# Fitting a nanobody to an acyl carrier protein

A phenylalanine sits near the start of a helix in this acyl carrier protein from Bacteroidota, among aliphatic side chains and flanked by acidic ones. That helix and its neighbouring loops form the site for a nanobody.

Target sequence: MERDELLEMAREEIFDKMHEFNYINNIEVIDDVREDSNLSSDLAMDIFDLLEVLMGIEEKMDIRIPDDVFGDKSVDELTVGIFVDMLYDWFKSK

Starting nanobody: QVQLVETGGGLVQAGGSLRLSCAASGRTDDIRVTAWFRQAPGTEREFVALIILGNSTEYADSVKGRFVISRDNDKNMAYLQMNSLKSEDTAIYYCGAAERVTSSSPGLVGAWDYWGQGTQVTVSS

Predicted starting complex, target first:
Amino acid sequence: MERDELLEMAREEIFDKMHEFNYINNIEVIDDVREDSNLSSDLAMDIFDLLEVLMGIEEKMDIRIPDDVFGDKSVDELTVGIFVDMLYDWFKSK
Amino acid sequence: QVQLVETGGGLVQAGGSLRLSCAASGRTDDIRVTAWFRQAPGTEREFVALIILGNSTEYADSVKGRFVISRDNDKNMAYLQMNSLKSEDTAIYYCGAAERVTSSSPGLVGAWDYWGQGTQVTVSS
Repeated sequence: MERDELLEMAREEIFDKMHEFNYINNIEVIDDVREDSNLSSDLAMDIFDLLEVLMGIEEKMDIRIPDDVFGDKSVDELTVGIFVDMLYDWFKSK
Repeated sequence: QVQLVETGGGLVQAGGSLRLSCAASGRTDDIRVTAWFRQAPGTEREFVALIILGNSTEYADSVKGRFVISRDNDKNMAYLQMNSLKSEDTAIYYCGAAERVTSSSPGLVGAWDYWGQGTQVTVSS
């Protein structure tokens, strides 16, 4: 799996979970989910939303991502890009 | 299936401390969220604390600052450190676990897939 493929999968999962509240989250189209978007301050995700996105990726890839893949980072410390980089680094270490 | 077993309950004087343990066995990879609930006689089971993704926690207002939930993923253990105990903390404490819990209703008993049998905590004056 290439990083760009994982990035697009992550953007789609975030969009699918969050766009329904677009007047609250300002997510109207998938292009609103940018690599530099902060998961908390820009996309209004909480830790439960992060779990839902993570589980969506797990389902599509038929894998189990470890609970500690993001170390001690909170949702407000993650951009879409950092989220994808940390998952991708874990995938490569397999 | 997942099996949960609580230990560490007992009799303690007000102002004292106890540490509860929750051992998980079986298909523990299914667990993403672990919680403690409690139930005093004649009351509904109430939310105490939860831990999600190993390090994100939430607490009921009545225990905030006194109780600490934690998890040891290598041992499939969750813990509830209870400090500054009050008589109002007397209850049966239950460990619960789920693959997911929505943010809107962590206090709902039905949102949790697995439960232990409980451990009694009694706080005397």

Every structure here is a model, and every verdict on binding is a prediction drawn from the modelled interface, with nothing measured. Residues are numbered sequentially along each chain, without an antibody numbering scheme. Each trial alters the running best, initially the starting nanobody, and is compared with it.

## CDR2 and CDR3 along the helix

Trial 1 makes the substitution L53Y in CDR2, where the leucine rests against the target's I47, L50 and D67. The modelled interface deteriorates sharply. No reliable pose emerges, perhaps because a rigid aromatic ring cannot fit the space that leucine occupies.

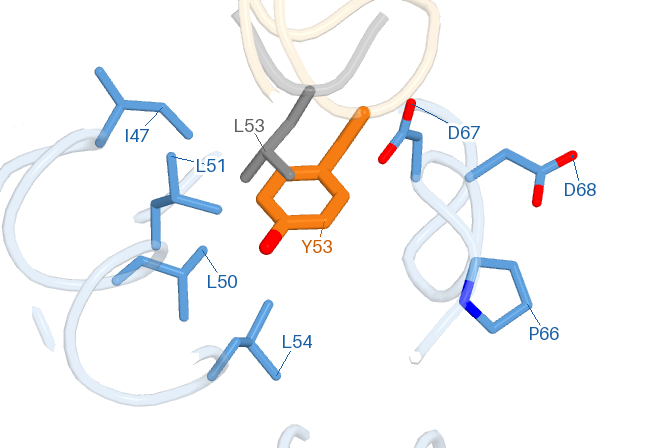
L53Y beside target I47, L50, L51 and D67, with the old side chain gray, the new one orange and target residues blue. Here and below, any dashes link polar atoms that lie close in one sampled model; some don't hold up in repeat predictions, and the text doesn't count them.

Trial 2 tests R100Y in CDR3. The arginine lies against target E52 and M55 and forms a salt bridge with E52. The substitution is predicted to be neutral. Tyrosine keeps both neighbours, hydrogen bonds to E52 and reaches target L51, which may compensate for the lost charge pair.

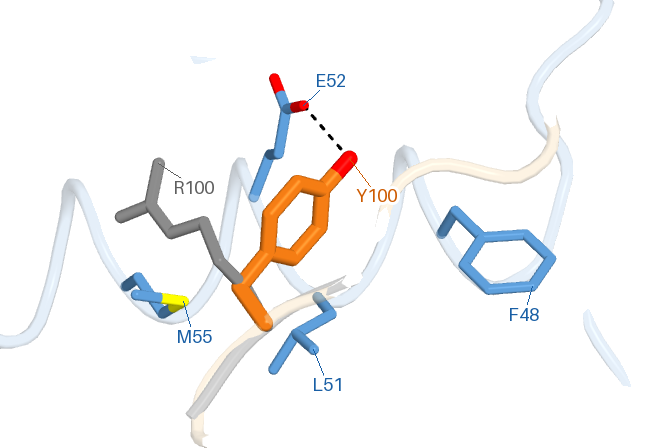
R100Y with target F48, L51, E52 and M55.

Trial 3 combines R100H + V101F + S103T. Besides R100's contacts with target E52 and M55, V101 grazes target F48 and S103 packs against it. The variant underperforms in silico. F101 now leans on F48 and binder S104 hydrogen bonds to target D46, but H100 loses E52 and T103 only brushes F48. Binder L53 and E99 also slip away from target D67 and M55, respectively. Losing E52 is a plausible cost, though no substitution is isolated.

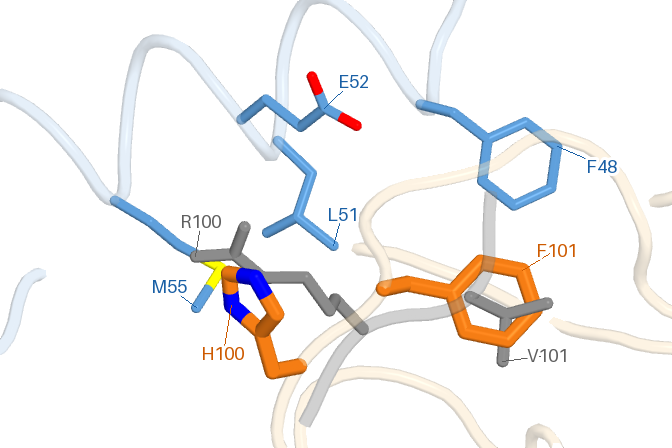
R100H and V101F with target F48, L51, E52 and M55.

Trial 4 pairs L53R + T102Y, replacing the leucine against target I47, L50 and D67 and a CDR3 threonine that scarcely meets F48. The pair is predicted to be strongly deleterious, and no dependable pose is found. Arginine could in principle pair with D67, but it would also bring charge into a largely nonpolar space. The tyrosine may share the blame.

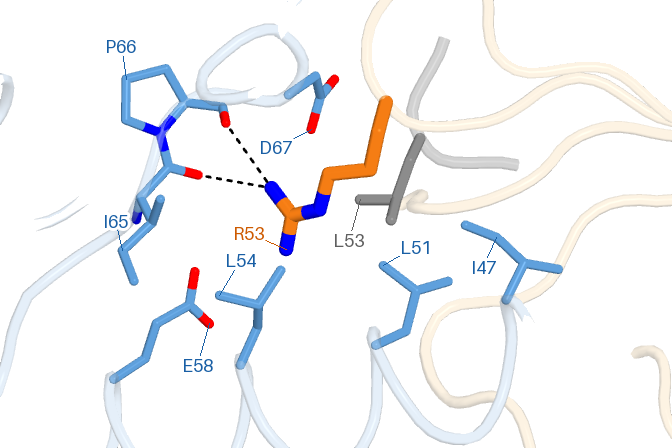
L53R with target I47, L51, L54 and D67.

## CDR1, CDR2 and the loop beyond the helix

Trial 5 introduces R32S in CDR1. This arginine packs against target L51 and R64 and forms salt bridges with target E58 and D67, despite the like charge of R64 nearby. The variant underperforms badly in silico, with no trustworthy placement. Serine has neither the reach nor the charge to link the two acids, which probably removes an anchor between helix and loop.

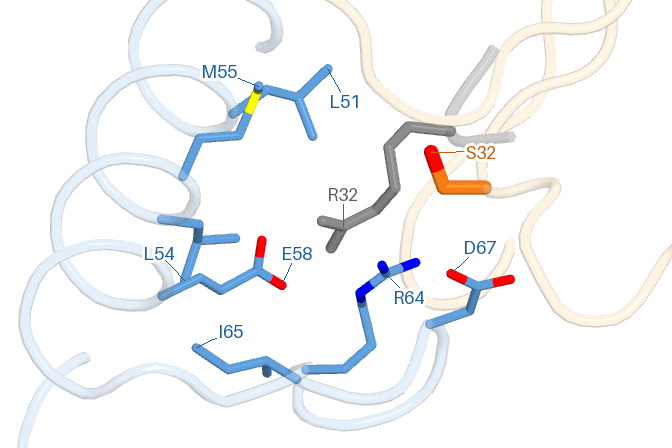
R32S with target L51, E58, R64 and D67.

In trial 6, L53P replaces the leucine that touches target I47, L50 and D67. The modelled interface deteriorates severely, leaving the pose uncertain. Proline is nonpolar, but its short reach and constrained backbone probably suit this CDR2 turn poorly.

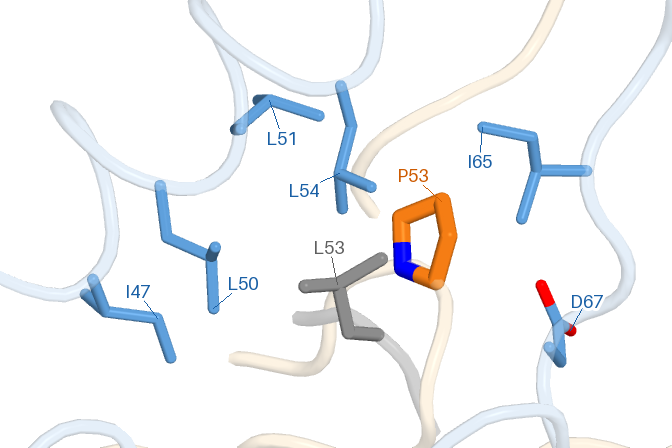
L53P with target I47, L50, L51 and D67.

Trial 7 makes L53I + N55S, changing the same leucine and an asparagine that hydrogen bonds to the backbone of target G71. The prediction is strongly deleterious, again without a credible pose. Isoleucine matches leucine in size but branches closer to the backbone, so shape may matter, although the shortened residue 55 could also be responsible.

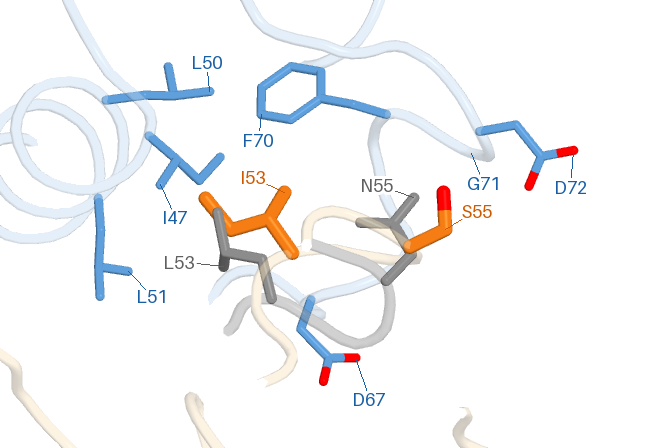
L53I and N55S with target I47, L50, D67 and G71.

Trial 8 tests G54A at a CDR2 glycine with no persistent target contact. It outperforms the running best in silico and is carried forward. A54 packs against target D68 and makes a backbone-to-backbone hydrogen bond with D67, while binder L53 gains target L54. Binder N55 loses its bond to G71, and S103 leaves F48. A methyl group cannot hydrogen bond, so it presumably helps by adding packing and settling the turn where its backbone can meet the target's.

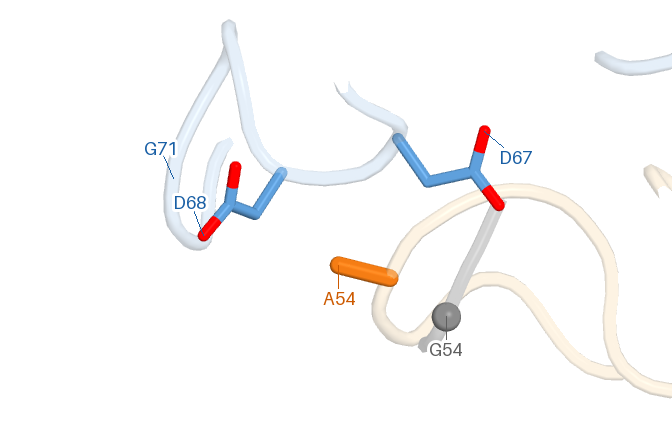
G54A with target D67, D68 and G71.

Trial 9 applies L50Y + L53V + S56T across CDR2. Binder L50 touches target F48, L53 touches target L54 and D67, and S56 touches I47. A large deterioration of the modelled interface follows, and the nanobody cannot be placed with confidence. Shortening L53 fits the earlier sensitivity there, but the three effects cannot be separated.

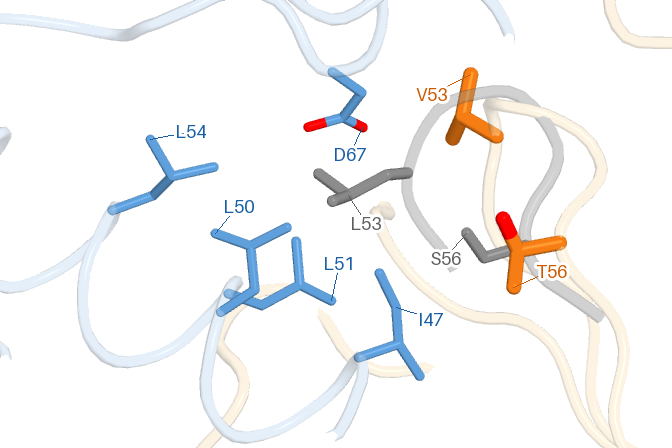
L53V and S56T with target I47, L51, L54 and D67.

## CDR3 and the faces of the helix

Trial 10 makes E99Q, at a glutamate now only lightly touching target M55. The result is neutral in silico, so the running best stays. Glutamine packs more fully against M55 and removes a negative charge near an acidic target, but neither brings a clear predicted gain.

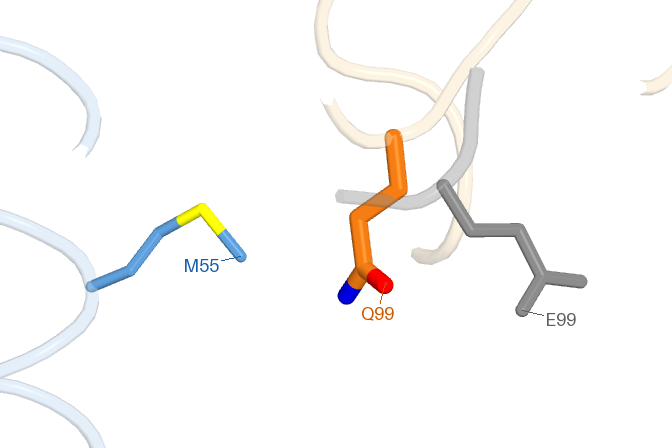
E99Q with target M55.

Trial 11 combines S56T + T102S + S103R. S56 rests on target I47, T102 grazes target E52, and S103 has no lasting contact. The combination is predicted to be beneficial and becomes the running best. T56 keeps I47, and S102 brushes F48. R103 packs against target F21, D46, F48 and D49, forms salt bridges with both aspartates and hydrogen bonds to the backbone of target A44. A long cationic side chain suits this mixed aromatic and acidic patch, making it the likeliest contributor, though the substitutions arrive together.

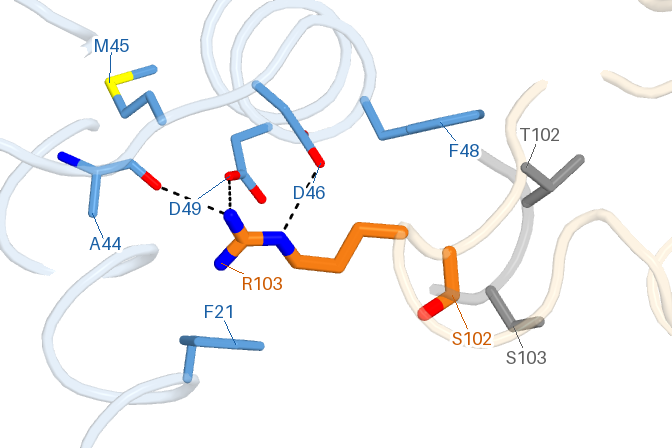
S103R and T102S with target F21, A44, D46, F48 and D49, the old binder laid onto the new pose.

Trial 12 makes R103V, replacing the arginine that spans target F21, A44, D46, F48 and D49. The variant underperforms by a wide margin in silico. Valine retains only F48. Binder N55 regains target G71, but binder L50 loses F48, and L53 loses target I47 and L54. Arginine's reach and charge therefore appear to matter here, possibly by steadying the pose as far away as CDR2.

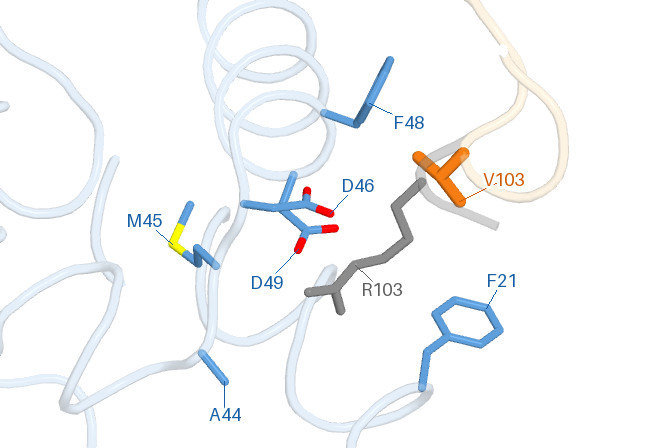
R103V with target F21, A44, D46, F48 and D49.

Trial 13 alters every CDR with R32L + I52L + R100H. R32 has its earlier contacts plus a hydrogen bond to the backbone of target I65. I52 packs against target I47, F48 and L51, while R100 pairs with E52 and touches M55. The set is predicted to be highly deleterious and yields no reliable pose. Removing both arginines from an acidic surface is a likely cause, and the altered branching at binder position 52 may add to it.

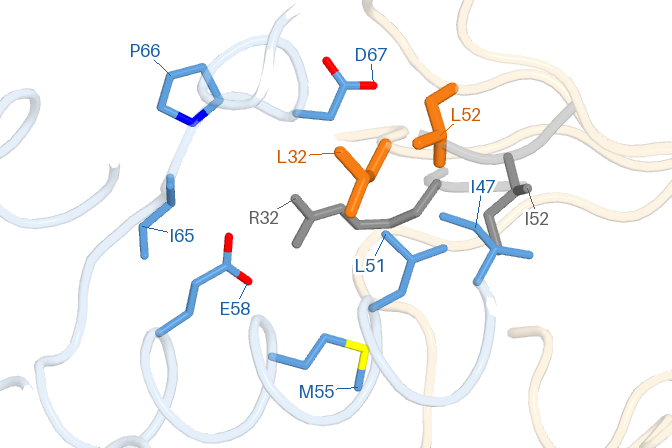
R32L and I52L with target I47, L51, E58 and D67.

Trial 14 tests E99Q + P106V in CDR3, where E99 now packs against target M55 and P106 against F48. The modelled interface improves, and both substitutions are kept. Each new residue retains its partner, while binder R103 loses its bond to A44, its packing on D46 and its salt bridge with D49. These contacts do not explain the gain. The earlier neutral result for E99Q hints at a role for valine, but it came from a different background.

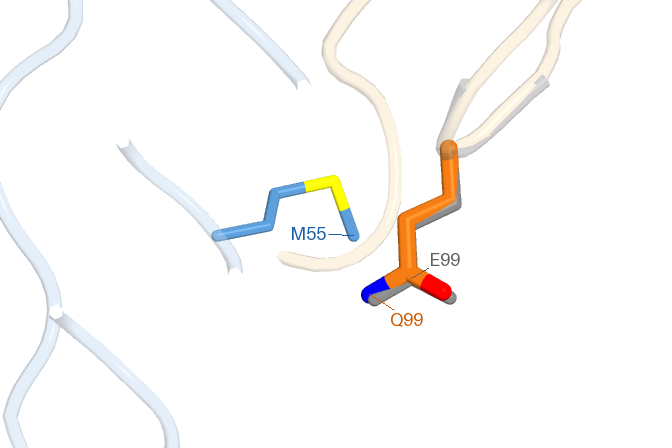
E99Q with target M55.

## The margin and centre of the patch

Trial 15 makes T56G, removing a side chain that lies against target I47. The predicted effect is neutral, and threonine stays. Glycine hardly reaches I47 and binder N55 loses a hydrogen bond to target D72, while L53 gains target L50. Position 56 seems to be a tolerant margin of the interface.

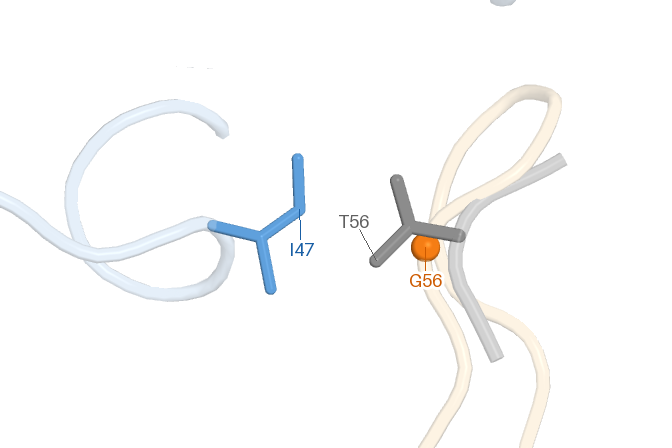
T56G with target I47.

Trial 16 introduces L53S where leucine now contacts target I47, L51, L54 and D67. In silico, the variant underperforms heavily. Serine merely grazes D67, and binder A54 loses both its backbone bond to D67 and its packing on D68. Leucine apparently fills the nonpolar space and also holds the adjoining backbone against the target loop.

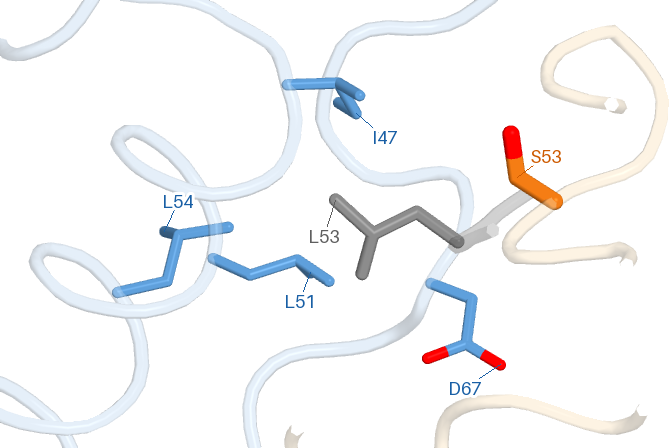
L53S with target I47, L51, L54 and D67.

Trial 17 combines T56G + R100Y + S105E. T56 touches target I47, R100 packs against E52 and M55 with a salt bridge to E52, and S105 has no regular partner. The modelled interface is about as good as before, so none is adopted. Y100 hydrogen bonds to E52 and spreads over target F48, L51, E52 and M55. G56 barely meets I47, E105 finds no steady contact, and binder N55 and V101 lose D72 and F48, respectively. Gains and losses may roughly cancel.

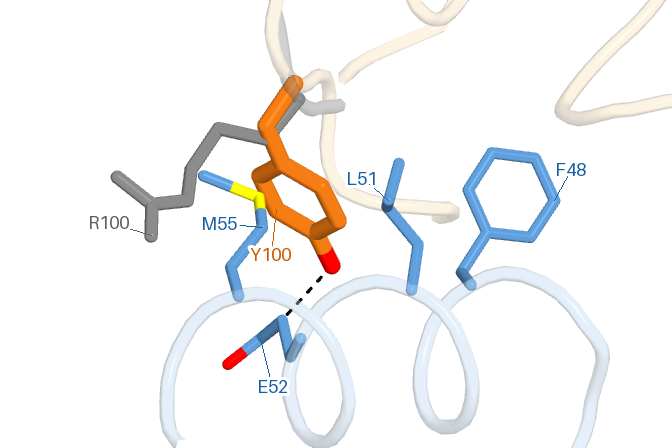
R100Y with target F48, L51, E52 and M55.

## What the target wants

The overall best is the design from trial 14, carrying G54A + S56T + E99Q + T102S + S103R + P106V. It far outperforms the starting nanobody in silico, and its interface is predicted with confidence.

Final nanobody: QVQLVETGGGLVQAGGSLRLSCAASGRTDDIRVTAWFRQAPGTEREFVALIILANTTEYADSVKGRFVISRDNDKNMAYLQMNSLKSEDTAIYYCGAAQRVSRSSVGLVGAWDYWGQGTQVTVSS

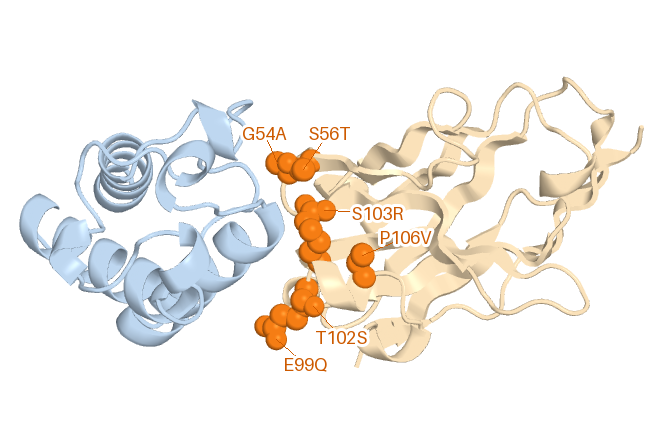
The final complex, with the target pale blue, the binder pale orange and side chains that differ from the start as orange spheres.

The predictions favor nonpolar packing over target I47, F48, L51 and L54. Binder I52 and L53 cover this centre, with binder L50, V101 and V106 gathered around F48. Position 53 appears to need leucine's size and shape, since every variant replacing it fares far worse. Beside it, alanine is preferred to glycine at position 54, where the backbone bonds to target D67.

Around that centre, the models favor long, positive side chains: binder R32 for target E58 and D67, and R103 for target D46 and F48. Framework R71 also pairs with D67, though it is never varied. Position 100 accepts arginine or tyrosine, both of which engage target E52 and M55, while positions 56 and 99 allow some latitude.

The changes to avoid, on these predictions, are replacing L53, trading R32 or R103 for a short uncharged residue and, less certainly, giving up the polar contact between position 100 and target E52.